Researcher: The target is the flagellar protein FliT from Clostridium: MDEELQKYLECLKKYTVQMIFALKNDNIDDFEINLNKRTQTINEIRSFDFEKSEFKKKCEELDIISINNELSKITNEKREEVKVKILELKKAQNANNAYQTNFNVSNIFSKKV

The starting minibinder is: MSHLELARKLLAFIAAFKQTGLEEYVEELFELAEFAVKKALESLGKGEIELSFEKYNEKFFEGGKIDIEEAEEAYEEFKKIIEKLEEALKN

Here is the predicted structure of the unmutated complex.
Amino acid sequence: MDEELQKYLECLKKYTVQMIFALKNDNIDDFEINLNKRTQTINEIRSFDFEKSEFKKKCEELDIISINNELSKITNEKREEVKVKILELKKAQNANNAYQTNFNVSNIFSKKV
Amino acid sequence: MSHLELARKLLAFIAAFKQTGLEEYVEELFELAEFAVKKALESLGKGEIELSFEKYNEKFFEGGKIDIEEAEEAYEEFKKIIEKLEEALKN
């Protein structure tokens, strides 16, 4: 049981490091591959009813929390890049659509001076 | 970067944030992904995929928000829509 938890957490760490590397290189294909492997590893860990204090101890020994926080940090940085781009696209679309779609036939006959 | 590529990234980020305990961003990610897919569909002109996406939105978005308890099911359905879009674009 202890050796199984150790092996799963080492796999989790490996896939997490590979996800971080993939994000730094803008390689979404590698990110997805390692994300899927990480997801499977998490599900296997959850299928075992590990004692909570032992699980926390092993995570600390393997720096699991630290590497997980690094993944979250870089994923969030990449999310902000995508969010800014999408919000700029939405802002331009909404401003244009709001003014153009609100014009009606009666306004066409009322030319500005 | 294509709108489909943006949608793929957002889908992967949803899964990553669910695993890393940052679920507070998940609702926002679904909203951004919905926009990216809508834009990709406009460039494709696909009626069948568009109808599937409309049903997805009706099922999972009420008041412009997704229910976090439904996020896992929404993720799986959204993933299927992305896969269909990828196939359509490869032709």

Modeller: Every structure and every effect on binding described here comes from computation rather than experiment.

Researcher: Would swapping the starting design for the E28K variant improve our binder?

Modeller: No, a large setback is predicted. E28, in the binder's second helix, forms salt bridges with the target's R79 and K83. With lysine there, no reliable bound arrangement emerges. The likely reason is that a positive side chain now faces a positive patch, turning attraction into repulsion. E28 stays.

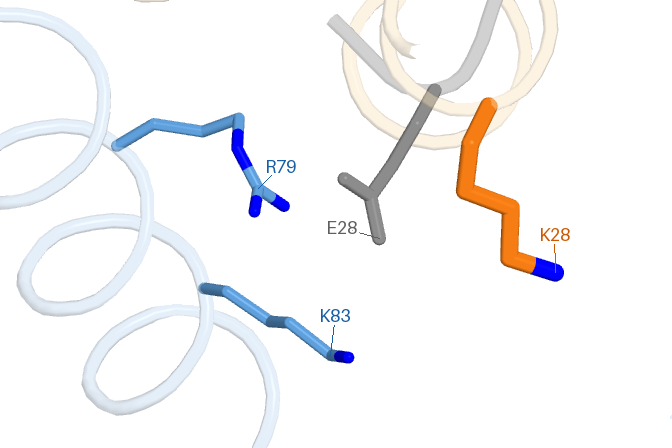
E28K beside target R79 and K83, with the old side chain in gray, the new one in orange and target residues in blue. Dashes in these pictures mark polar contacts in a single prediction; only those that persist from model to model count as bonds in the text.

Researcher: Were the binder to carry L29M, how would it fare?

Modeller: Likely better than the starting design. Both side chains rest against target R79 from the second helix, but the binder shifts. Its A12, A16 and T20 gain contact with target E32, L35 and T75, respectively, while its A15 and F17 lose contacts. Flexible, unbranched methionine may let the first helix settle more comfortably. L29M is carried forward.

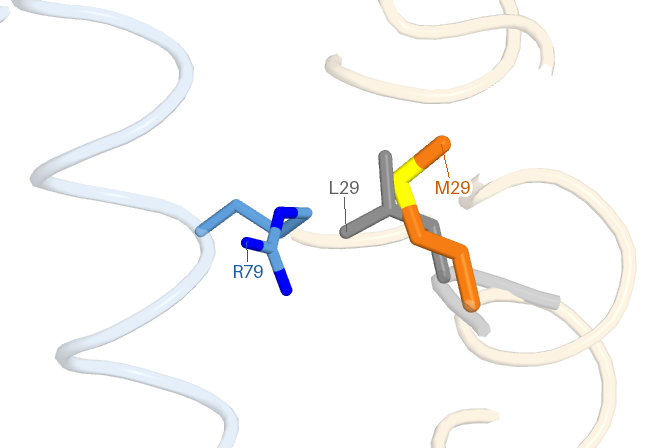
L29M beside target R79.

Researcher: Should I expect T20Q to boost binding?

Modeller: No, expect a decline. T20, in the binder's first helix, touches target L71 and T75 and has a backbone hydrogen bond to S72. Glutamine also bonds to S72 and reaches target N68, but leaves T75. The binder shifts, and its A12 and A16 lose contacts, suggesting that the longer side chain disturbs the helix's seating. T20 stays.

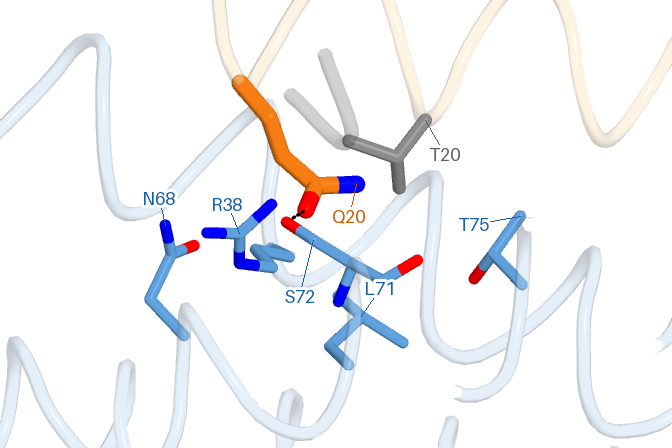
T20Q with target N68, L71, S72 and T75.

Researcher: Could M29L with E31K give the binder a tighter hold?

Modeller: No, a much looser hold is predicted. The restored leucine still meets target R79, and binder position 31, also in the second helix, has no steady partner either way. Binder K9 loses its salt bridge to target D26. Undoing the earlier gain plausibly contributes, but this round doesn't isolate the charge reversal. Neither mutation is kept.

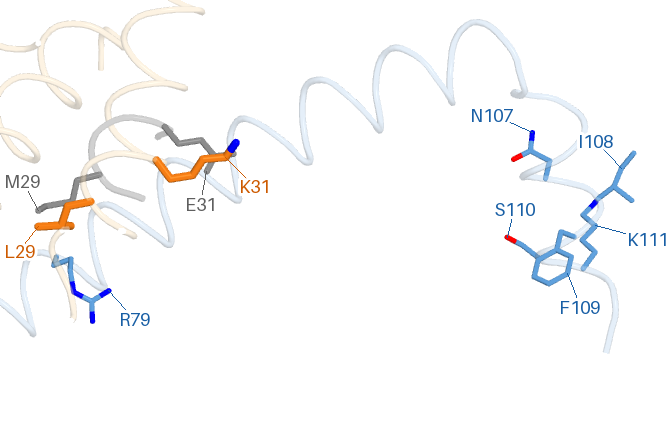
M29L and E31K with target R79 and N107 through K111.

Researcher: What's the binding verdict on A12L with A16V?

Modeller: Unfavorable, with weaker binding predicted. In the binder's first helix, L12 keeps alanine's contacts with target I28, F31 and E32 and adds L35. V16 keeps target F31 but trades L35 for L71 and T75, which binder T20 loses as the binder shifts. Extra bulk may crowd this face, though neither mutation can be blamed alone. Both alanines stay.

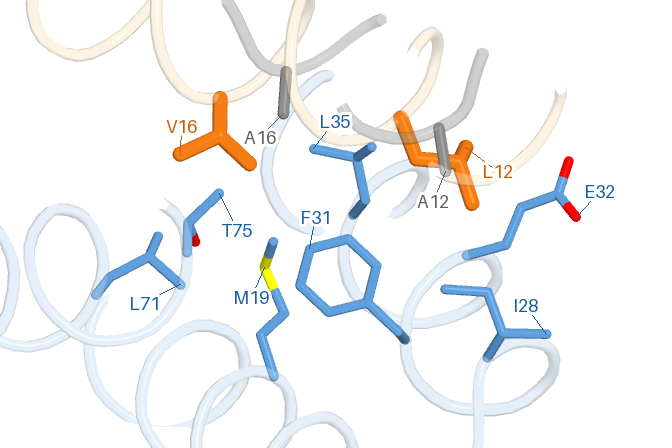
A12L and A16V with target I28, F31, E32, L35, L71 and T75.

Researcher: Would adding S2I and A15K improve on the best design so far?

Modeller: No, it's predicted to be a lateral change. At the start of the first helix, isoleucine reaches target L89, where serine had no steady partner. Binder A15 only grazed target L35, whereas lysine lies against it and hydrogen bonds to N36. These added contacts bring no evident benefit, and the pair is set aside.

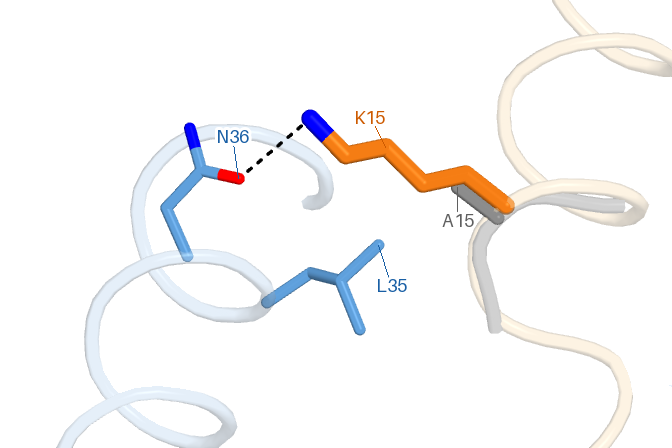
A15K with target L35 and N36.

Researcher: How would the binder fare with K39S?

Modeller: Likely on par with the best design so far. K39, in the binder's second helix, leans against target Q93, and serine replaces that contact with a hydrogen bond. One modest interaction may simply substitute for another. The mutation isn't kept.

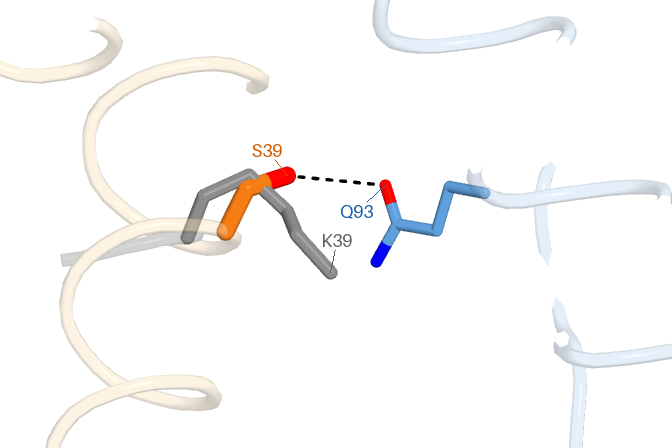
K39S beside target Q93.

Researcher: Should I expect a boost from E27Y with K39Q?

Modeller: Yes, a boost is predicted. Glutamine hydrogen bonds to target Q93, which lysine simply rested against. Binder position 27, in the same helix, makes no steady target contact as glutamate or tyrosine. Serine also bonded to Q93 without benefit, so the bond alone doesn't explain the gain, and neither mutation can take sole credit. Both join L29M in the best design so far.

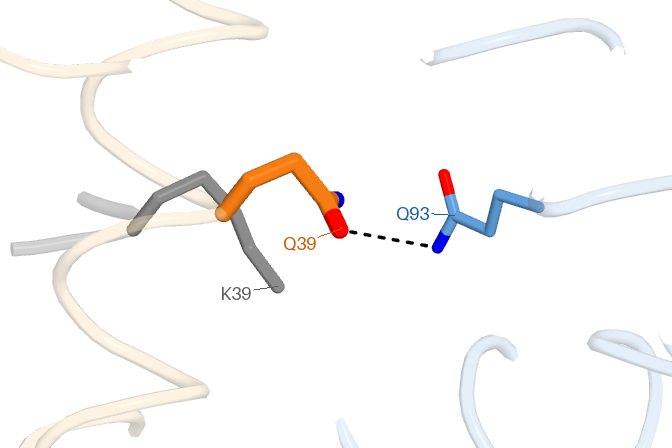
K39Q beside target Q93.

Researcher: Could T20Q with F35W tighten the hold?

Modeller: No, the modelled hold is looser. In the second helix, tryptophan keeps phenylalanine's contacts with target I86 and K90 and adds L89. Glutamine bonds to target S72 but gives up L71 and T75, and the binder shifts, losing the salt bridge from its K9 to target D26. This fits the earlier T20Q result and leaves tryptophan's own effect unknown. Neither is kept.

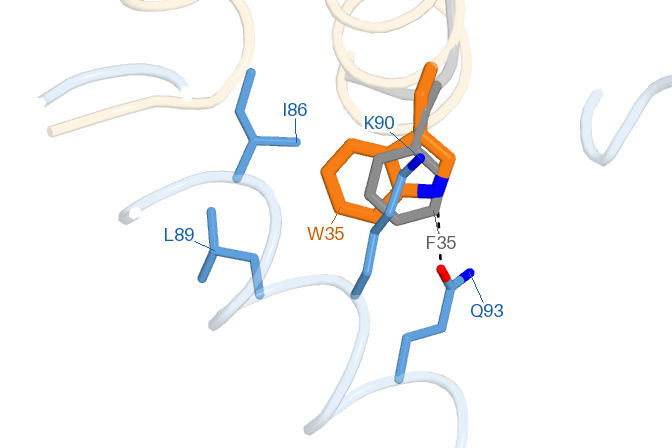
F35W with target I86, L89, K90 and Q93.

Researcher: What's the verdict on A15K with T20Q?

Modeller: Unfavorable, as binding is expected to weaken. Lysine again meets target L35 and bonds to N36. Glutamine bonds to target S72 but loses threonine's contacts with L71 and T75, while binder A12 and L22 part from target E32 and N76. The new polar contacts apparently don't make up for the lost fit, and both mutations are dropped.

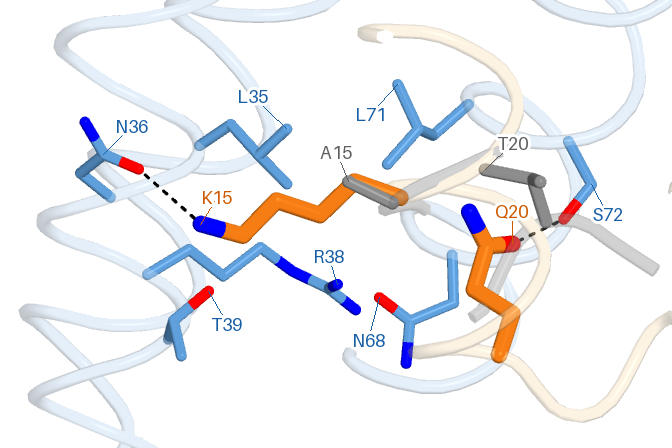
T20Q and A15K, with the old binder laid onto the new pose, near target L35, N36, L71 and S72.

Researcher: Would switching to a variant with A12H and K38R be an improvement?

Modeller: No, a setback is predicted. Histidine touches target I28, F31 and E32 just as alanine did, but nearby binder R8 loses its salt bridge to E32. Position 38, in the binder's second helix, has no steady partner before or after. The ring may disturb its neighbours, although this round doesn't separate the mutations. Neither is kept.

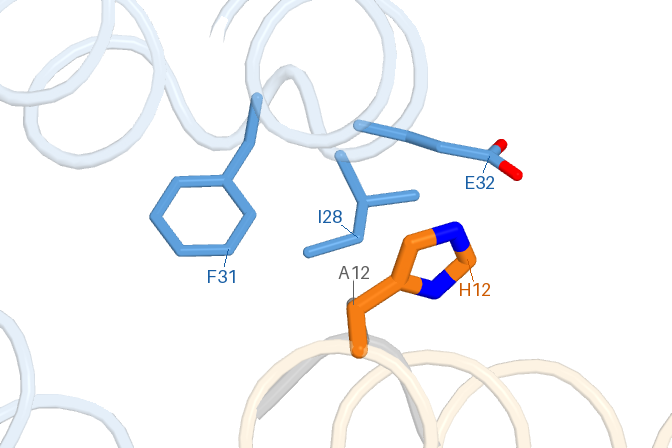
A12H with target I28, F31 and E32.

Researcher: Were the best design so far to carry T20Q alone, how would it fare?

Modeller: Likely far worse. Glutamine touches target L71 and bonds to S72, but T75 is lost again. Binder A12 and A16 also separate from target E32 and L35. T20Q alone has now hurt the prediction in two backgrounds, which suggests that short, branched threonine suits this spot better than a long amide. T20 stays.

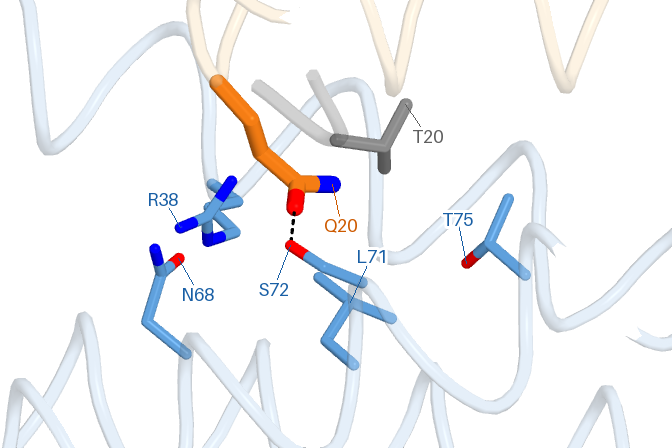
T20Q with target R38, N68, L71, S72 and T75.

Researcher: Should I expect L22H with E50W to boost binding?

Modeller: No, expect a steep decline. L22, at the start of the binder's second helix, sits against target N76, whereas histidine only brushes S72. Binder A12 also loses target I28 and E32. Position 50 lies in a binder loop and has no steady target contact either way. A poorer fit at 22 is plausible, but an indirect effect of tryptophan can't be excluded. Both are dropped.

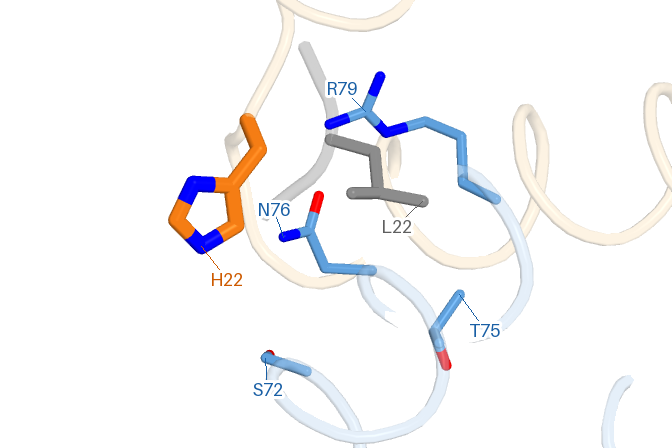
L22H with target S72, T75, N76 and R79.

Researcher: Could A15K with A16V give a tighter hold?

Modeller: No, the predicted hold is much looser. Lysine lies along target L35 and T39, while valine again trades target L35 for L71 and T75. The binder shifts, and its A12 leaves target I28 and E32. Since A15K was tolerated alongside S2I, crowding by valine is the likelier cause, though A16V hasn't been seen alone. Neither is kept.

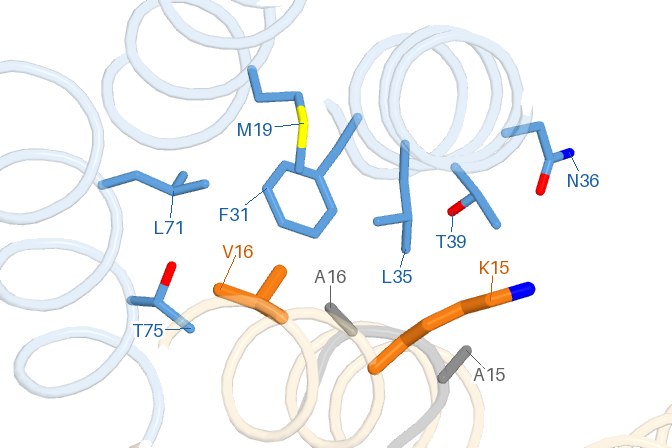
A16V and A15K with target F31, L35, T39, L71 and T75.

Researcher: What's the binding verdict on L22E with F35W?

Modeller: Unfavorable, with much weaker binding predicted. Glutamate exchanges leucine's contact with target N76 for a hydrogen bond to S72. Tryptophan again reaches target L89, but binder H3 loses that residue, and binder A12 and T20 lose target I28 and L71. Partly burying a charge at position 22 could be costly. The pair is set aside.

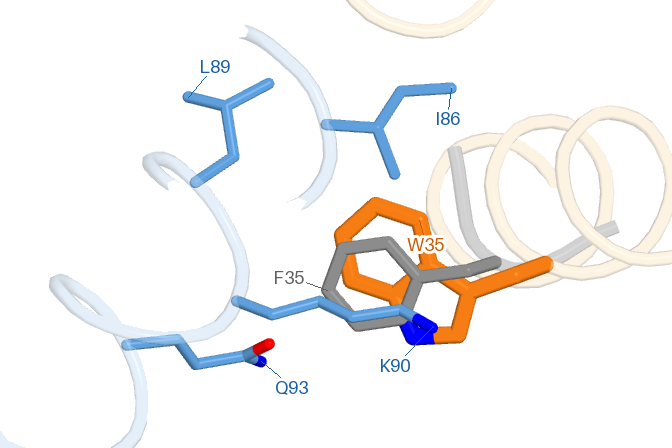
F35W among target I86, L89, K90 and Q93.

Researcher: Would A12L with L22Q improve on the best design so far?

Modeller: No, a setback is predicted. Binder L12 keeps alanine's contacts with target I28, F31 and E32, but binder A16 loses F31. Glutamine leaves target N76 to touch T75 and bond to R79. Bulk at 12, polarity at 22 or both could be responsible. Neither is kept.

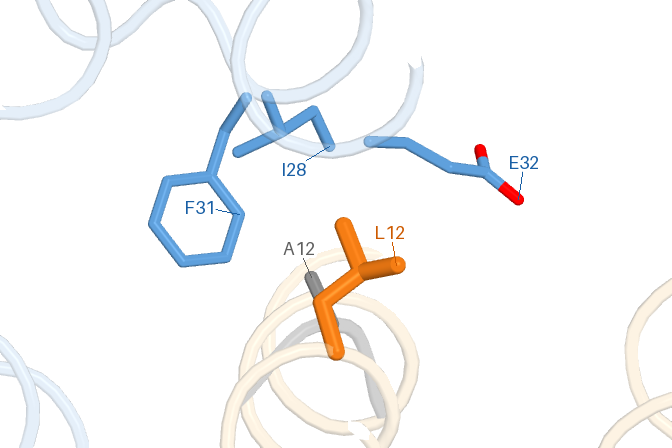
A12L with target I28, F31 and E32.

Researcher: Were the binder to carry L22E by itself, how would it fare?

Modeller: Likely far worse than the best design so far. Glutamate hardly reaches target N76, where leucine rested, and binder T20 loses target T75. L22E is therefore enough for a large predicted decline without F35W. This position seems to prefer a nonpolar side chain, perhaps because it also supports the junction of the binder's helices. L22 stays.

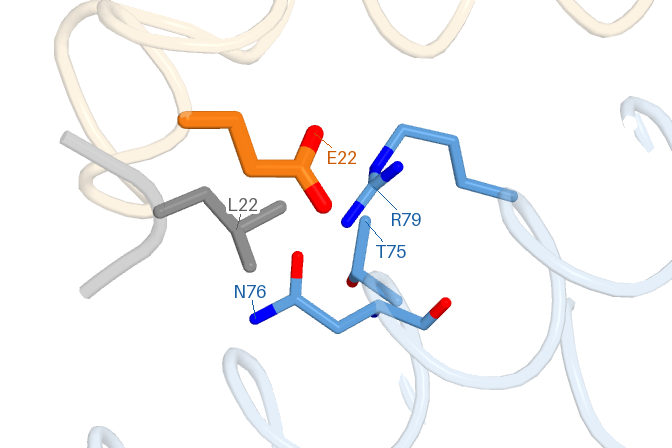
L22E with target T75, N76 and R79.

Researcher: Which design comes out best overall?

Modeller: The one carrying L29M, E27Y and K39Q, which has a confidently modelled interface and is predicted to bind far better than the start: MSHLELARKLLAFIAAFKQTGLEEYVYEMFELAEFAVKQALESLGKGEIELSFEKYNEKFFEGGKIDIEEAEEAYEEFKKIIEKLEEALKN

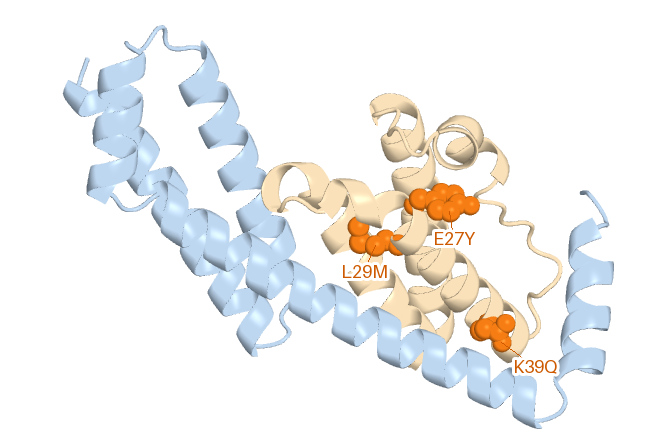
The final complex, with the target in pale blue, the binder in pale orange and side chains that differ from the start as orange spheres.

Researcher: What does this target want from a binder?

Modeller: The predictions favor two helices presenting a nonpolar face flanked by complementary charges. Binder F13 lies among target L23, F31, T75, K78 and R79, while binder L6, L10, L32 and F35 cover the stretch around target V82 and I86. Binder R8 and K9 pair with the target's acidic D29, E32 and D26, and binder Q19 bonds to target R38 and T39. Those roles rest on the modelled structure.

The mutations point to an acidic residue at binder position 28, facing target R79 and K83, with flexible methionine at 29, compact threonine at 20 and nonpolar leucine at 22. Y27 and Q39 are favored as a pair. Small alanines appear preferable at 12 and 16, though that evidence comes from paired mutations. The predictions argue against a positive charge at 28, glutamine at 20, polar or charged replacements at 22, and extra bulk where the first helix lies close to the target.